# Mutating a minibinder against the bactofilin CcmA

The target is protein CcmA, of the bactofilin family, from unclassified Lachnospiraceae.

Target sequence: MGKKADEYIASRVNSVIGRGTEFEGTIRTKETIRVEGFVKGNIISEGTVIIGNGGNVDGKIEATNILVGGEVHGELFASEKIEANSSGRIFGNLHTKGLIVDEKALFQGTCEMTGREESKAEKEAPKETEEAKETA

Starting binder sequence: SKRYVLQAKNISKATAEKAEALLRKISKNKKNAVAMEFLSGKWAVNFNTKDKKEQEAGLAAVKKKFPDIKDIELRTYDAPQ

Co-folded model of the target and the binder:
Amino acid sequence: MGKKADEYIASRVNSVIGRGTEFEGTIRTKETIRVEGFVKGNIISEGTVIIGNGGNVDGKIEATNILVGGEVHGELFASEKIEANSSGRIFGNLHTKGLIVDEKALFQGTCEMTGREESKAEKEAPKETEEAKETA
Amino acid sequence: SKRYVLQAKNISKATAEKAEALLRKISKNKKNAVAMEFLSGKWAVNFNTKDKKEQEAGLAAVKKKFPDIKDIELRTYDAPQ
């Protein structure tokens, strides 16, 4: 009973920027928001941000998960994952724990993996020489 | 301006992560290389650089260190900005 209600609430879209809508500014929500129109600025969600096919975001997105089926230009920060389906087009810099893309999706930019300690190559202090770039 | 992409596909997570590390040593920007999972569950490494010499060096290095990788794609794009 509680699990079913929680799953329903967690997956439920609470806000929609519909087709033909143009918004400029900052959107803050604790819930899931779906964008099918144009947003210029910032989207900050504690849940999921969904950019539907036809949606266009120019700016910064911060969320737990970001699902891209439309076009995004700028900076994407997901504390868990960024996922792009076959219609997704991402131009910019990603910060996420996981990046899952359709082979047909377009990703032009960089991705910084977060949420774990720095890679061994970047963090490890060699005991004797830096040239070895290995702990062993 | 032009962007040069190397993508090695249909590989294991472990291989993708090793290829990512290799390509990050070649590139002046470590964020140019990322190991990523496809929706199919297979893995890839994506290398996207503004420097054609990095793409060429990346291809040579990946082929040398991972000779069993069969699915390597090279692309060039014109960036709008």

All structures here are computer models of the binder with its target, and the outcomes are predictions drawn from them, not measurements.

Mutant 1. What happens when the binder has aspartate in place of Asn48, on its third strand, and glutamate in place of Ala57, on its second helix? Result: The pair is computed to be favorable, giving a new best design so far. Asn48 only grazes the target's Phe107, Gln108 and Gly109, whereas aspartate rests against Gly109 and hydrogen-bonds to its backbone. Position 57 has no lasting contact either way. Aspartate is the likelier contributor, though this mutant cannot separate the two.

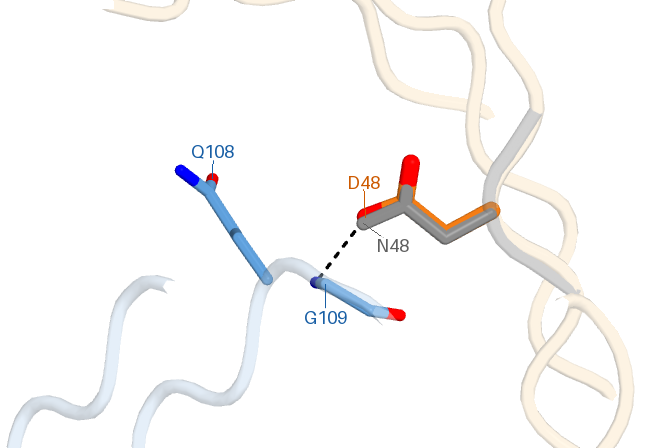
Aspartate in place of Asn48 near the target's Gln108 and Gly109, with the old binder overlaid on the new pose, the old side chain gray, the new one orange and target residues blue. Only one of the repeated predictions is pictured each time, with dashes for its possible hydrogen bonds; the text goes by what most predictions agree on, which may be fewer bonds.

Mutant 2. How does the binder fare with alanine in place of Asp48? Result: This is computed to be strongly unfavorable, and Asp48 stays. The model no longer places the binder with confidence. A methyl group cannot reproduce the carboxylate's hydrogen bond to the target's Gly109, which suggests that this polar contact helps anchor the strand.

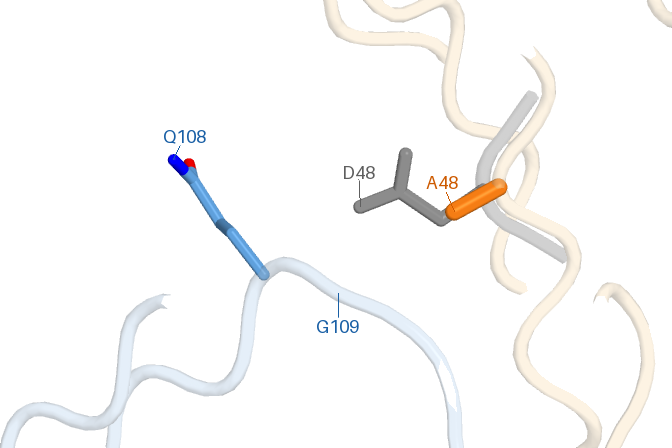
Alanine in place of Asp48, with the target's Gln108 and Gly109.

Mutant 3. What about histidine in place of Asn46, also on the binder's third strand? Result: The mutation is computed to be favorable and joins the best design so far. Asparagine only brushes the target's Phe107, while histidine lies against it and hydrogen-bonds to the Gly109 backbone. The binder's Arg75 also gains a hydrogen bond to the Phe107 backbone. A flat ring with polar nitrogens seems well suited to a site offering both an aromatic neighbor and backbone partners.

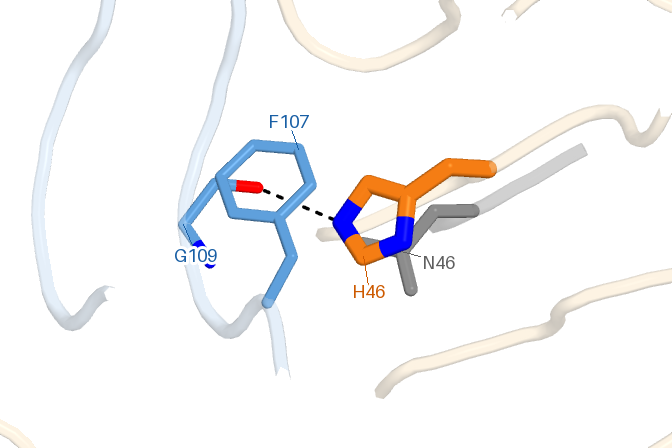
Histidine in place of Asn46, with the target's Phe107 and Gly109.

Mutant 4. What comes of lysine in place of Arg24, on the binder's first helix, with arginine in place of Glu37, on its second strand? Result: Together they are computed to be roughly neutral, and neither is kept. Lys24 forms a salt bridge with the target's Glu122, where Arg24 has no stable partner in the best design so far. Arg37 retains glutamate's backbone hydrogen bonds to the target's Leu99 and Val101 and adds contact with Ile100. Tolerating a charge reversal fits a position that binds mainly through its backbone.

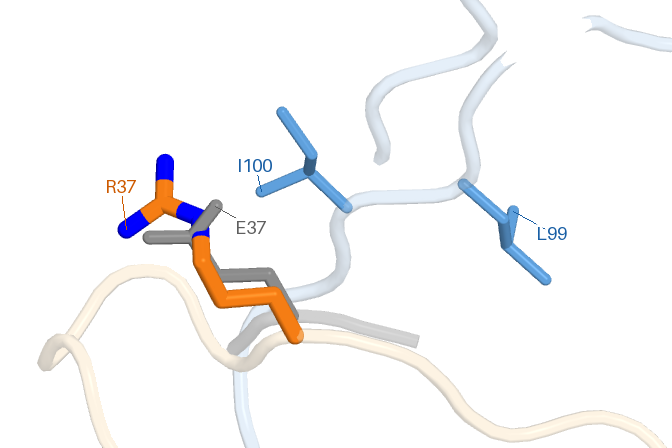
Arginine in place of Glu37, with the target's Leu99 and Ile100.

Mutant 5. And leucine in place of the binder's Glu37? Result: It is computed to be highly unfavorable, so glutamate remains. No reliable binding arrangement emerges. Leucine could in principle make the same backbone bonds to the target's Leu99 and Val101, so the contacts do not explain the loss. The position may prefer a long, polar side chain.

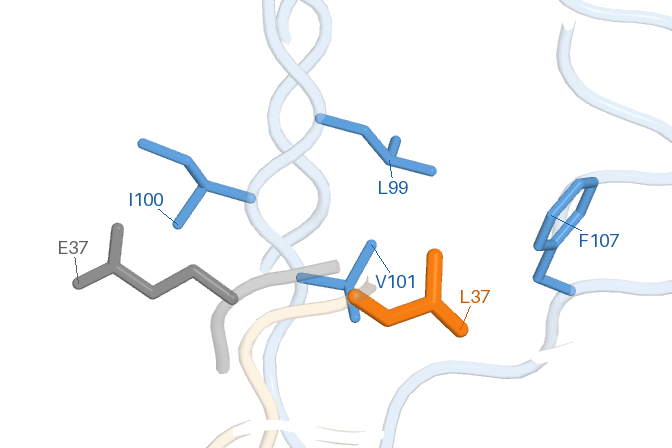
Leucine in place of Glu37, overlaid on the earlier pose, with the target's Leu99, Ile100, Val101 and Phe107.

Mutant 6. What is the effect of asparagine in place of Lys28, in a binder loop? Result: The change is computed to be about neutral and is not carried forward. Neither side chain keeps in touch with the target, which probably explains why losing the charge matters little.

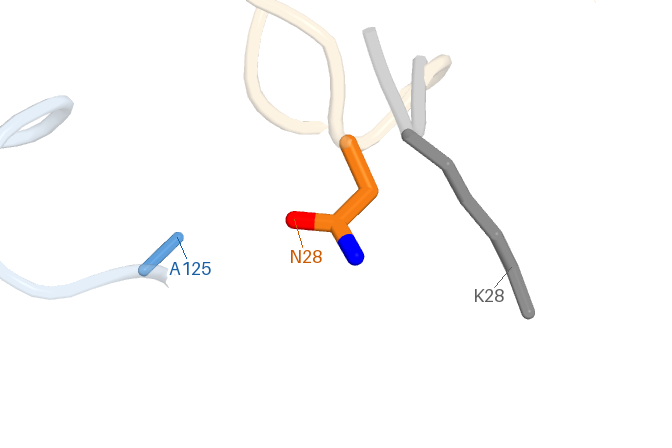
Asparagine in place of Lys28, old binder overlaid on the new pose, with the target's Ala125.

Mutant 7. What follows from leucine in place of Phe38, on the binder's second strand? Result: Leucine is computed to be favorable, and this mutant becomes the best design so far. Phenylalanine sits against the target's Val101 and Glu103, while leucine only skims those two and Ile100. The binder shifts, and its Lys9 gains a hydrogen bond to the Glu103 backbone. The smaller side chain may let the rest of the interface settle better.

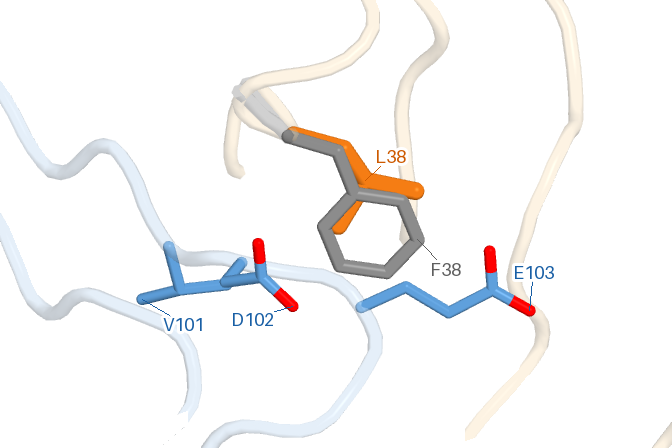
Leucine in place of Phe38, with the target's Val101, Asp102 and Glu103.

Mutant 8. What does asparagine in place of the binder's Asp48 do? Result: This reversal is computed to be strongly unfavorable, and aspartate is retained. Asparagine still touches the target's Gly109 and bonds to its backbone, but the binder's Tyr77 loses its own hydrogen bond there. Since the two side chains are similar in shape, aspartate's charge or its second oxygen may help organize this cluster.

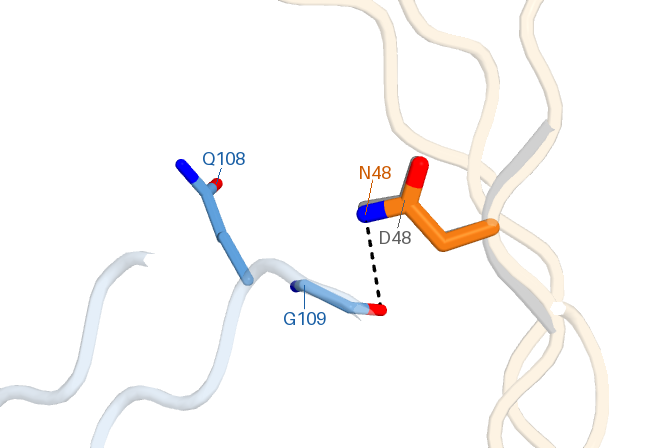
Asparagine in place of Asp48, old binder overlaid on the new pose, with the target's Gln108 and Gly109.

Mutant 9. How about phenylalanine in place of Tyr77, on the binder's fourth strand? Result: Removing the hydroxyl is computed to be very unfavorable, so Tyr77 stays. The ring still meets the target's Gln108 and now also Phe91, but the hydrogen bond to the Gly109 backbone disappears and the binder shifts. A salt bridge gained between the binder's Lys31 and the target's Glu112 apparently cannot compensate.

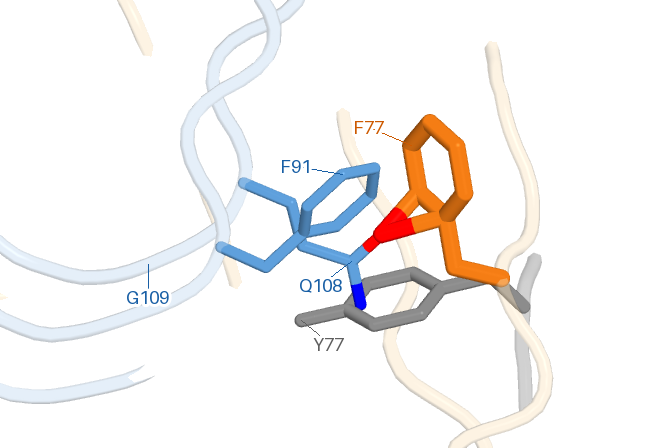
Phenylalanine in place of Tyr77, with the target's Phe91, Gln108 and Gly109.

Mutant 10. What happens with glutamine in place of the binder's Leu38? Result: The mutation is computed to be sharply unfavorable and is dropped. The binder docks differently, with position 38 leaving the target's Ile100, Val101 and Glu103 to graze its Phe23, Glu24 and Gly25. Light as leucine's contacts are, a nonpolar side chain here may help hold the original arrangement.

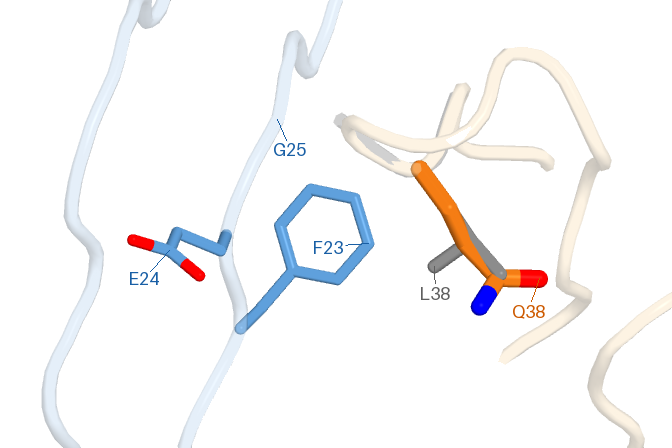
Glutamine in place of Leu38, old binder overlaid on the new pose, with the target's Phe23, Glu24 and Gly25.

Mutant 11. How does valine in place of the binder's His46 fare? Result: Valine is computed to be highly unfavorable, and histidine remains. The binder's position becomes uncertain. Valine generally suits strands, but it offers neither a ring to lay against the target's Phe107 nor a polar group for Gly109, which plausibly accounts for the loss.

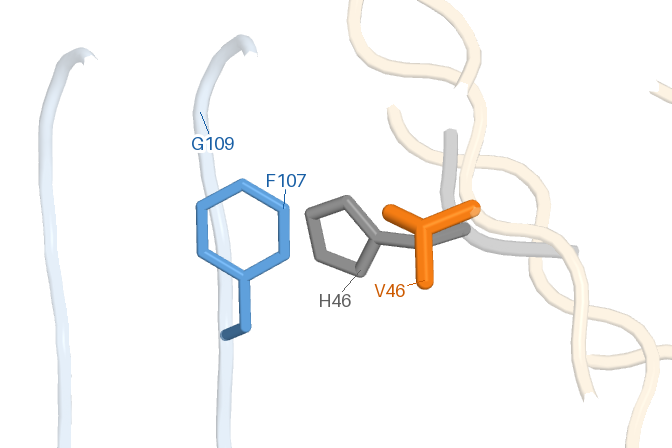
Valine in place of His46, with the target's Phe107 and Gly109.

Mutant 12. What about phenylalanine in place of Leu39, in the loop after the binder's second strand? Result: The exchange is computed to be essentially neutral, and leucine is kept. Despite a shift of the binder, both residues contact the target's Glu83, Ile100, Val101 and Asp102 and form a backbone hydrogen bond with Val101. The site seems to have room for a ring without rewarding it.

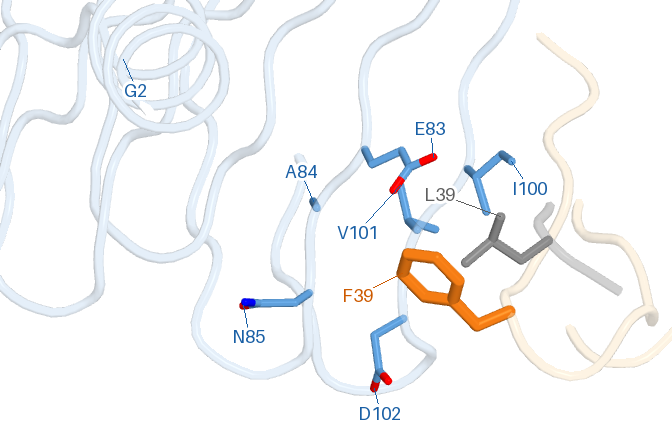
Phenylalanine in place of Leu39, with target residues including Glu83, Ile100, Val101 and Asp102.

Mutant 13. What comes of threonine in place of Lys9, on the binder's first strand, together with leucine in place of His46? Result: The combination is computed to be strongly unfavorable, and both are discarded. No dependable complex is modeled. Threonine may be too short for lysine's bond to the target's Glu103 backbone, and leucine's side chain cannot bond to Gly109. The valine mutant makes position 46 a suspect, but either mutation could be responsible.

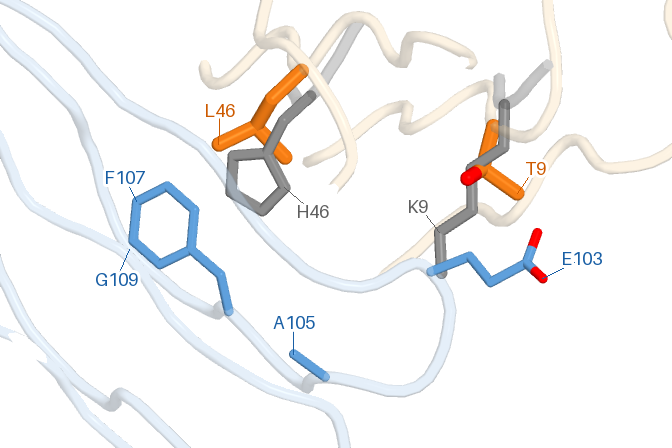
Leucine in place of His46 and threonine in place of Lys9, with the target's Glu103, Ala105, Phe107 and Gly109.

Mutant 14. What does lysine in place of Met36, on the binder's second strand, do? Result: It is computed to be very unfavorable, so methionine stays. The model finds no convincing placement for the binder. Met36 nestles against the target's Leu99 and Val101, and burying a charge among these hydrophobic side chains is likely to be costly.

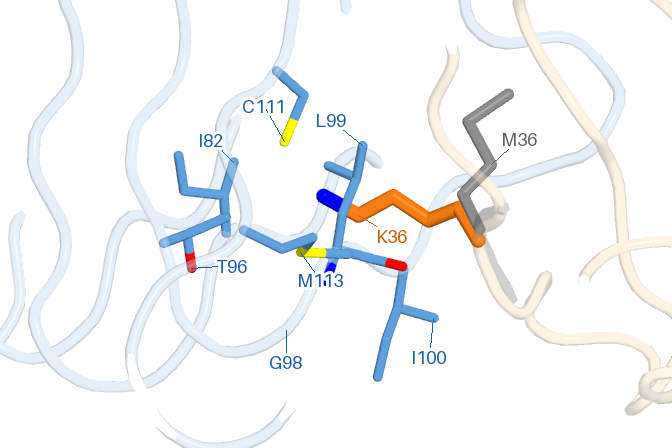
Lysine in place of Met36, overlaid on the earlier pose, with target residues including Leu99, Ile100, Cys111 and Met113.

Mutant 15. And glycine in place of Ala35, on the same binder strand, with isoleucine in place of Leu39? Result: This pair is computed to be highly unfavorable, and neither is adopted. The binding arrangement is left unresolved. Ala35 only brushes the target's Met113, but glycine could loosen the strand. Isoleucine branches close to the backbone and might disturb the hydrogen bond to the target's Val101. Their effects cannot be told apart.

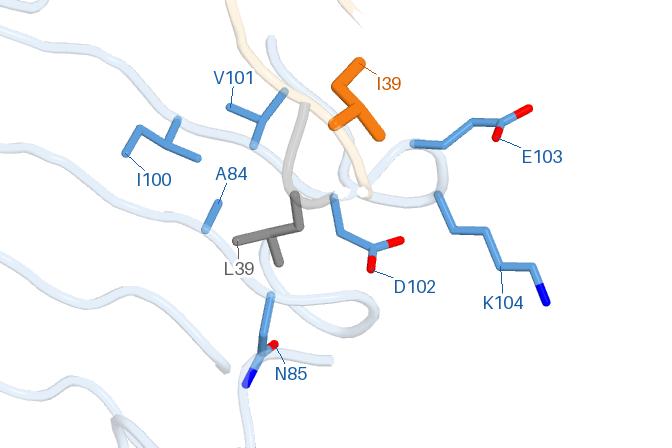
Isoleucine in place of Leu39, overlaid on the earlier pose, with target residues including Ile100, Val101 and Asp102.

Mutant 16. What is the effect of phenylalanine in place of the binder's Met36? Result: The mutation is computed to be unfavorable, though less so than lysine, and is set aside. The ring keeps contact with the target's Leu99 and Val101, but the binder shifts and its Leu39 no longer rests against Val101. Flexible methionine probably fits this hydrophobic patch better than a rigid ring.

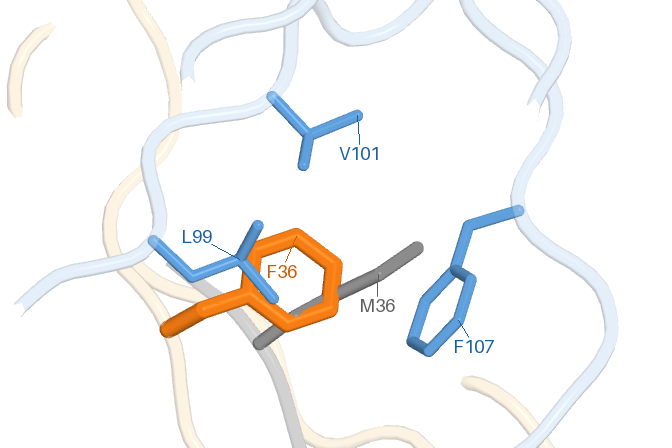
Phenylalanine in place of Met36, with the target's Leu99, Val101 and Phe107.

Mutant 17. What happens with histidine in place of the binder's Tyr77? Result: Histidine is computed to be strongly unfavorable, and tyrosine is retained. Position 77 loses its hold on the target's Gln108 and Gly109, the binder shifts, and its Arg75 stops hydrogen-bonding to Gln108. Together with the phenylalanine mutant, this suggests a need for both tyrosine's reach and its hydroxyl.

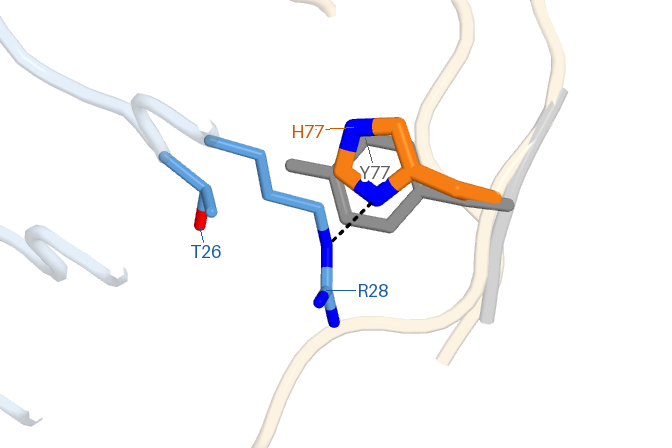
Histidine in place of Tyr77, old binder overlaid on the new pose, with the target's Thr26 and Arg28.

The best design overall is mutant 7, which carries Leu38, His46, Asp48 and Glu57. It is computed to be far more favorable than the starting binder, and its interface is modeled with confidence.

Final binder sequence: SKRYVLQAKNISKATAEKAEALLRKISKNKKNAVAMELLSGKWAVHFDTKDKKEQEEGLAAVKKKFPDIKDIELRTYDAPQ

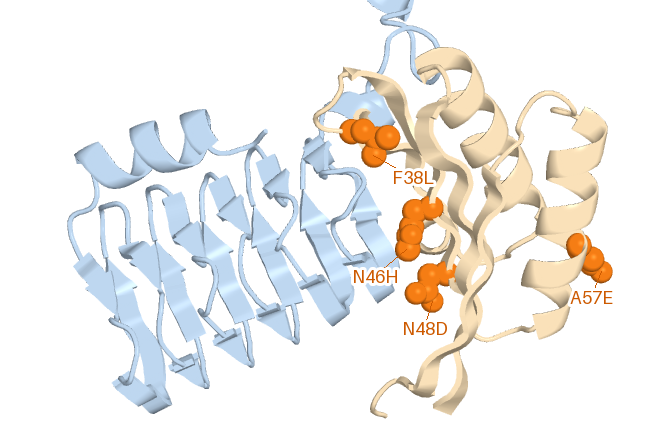
The whole final complex, with the target pale blue, the binder pale orange and the side chains that differ from the start as orange spheres.

The predictions favor a binder that grips two stretches of this target. Along the target's Leu99 to Glu103, the binder's Glu37 and Leu39 pair backbone to backbone, while its Lys9 and Asn10 hydrogen-bond to Glu103. Here the models prefer flexible, hydrophobic methionine at binder position 36, a long polar residue at 37, leucine at 38, and leucine or phenylalanine at 39.

Along the target's Phe107 to Met113, the predictions favor precise polar contacts. The binder's His46, Asp48 and Tyr77 all hydrogen-bond to the Gly109 backbone, with the histidine ring against Phe107 and the tyrosine ring against Gln108. The binder's Arg75 bonds to Gln108, and its Lys31 and Val34 extend the interface over Cys111 to Met113.

The predictions argue against lysine or phenylalanine at binder position 36, leucine at 37 and glutamine at 38. They also argue against replacing any of the three side chains that meet Gly109, even with a close chemical relative.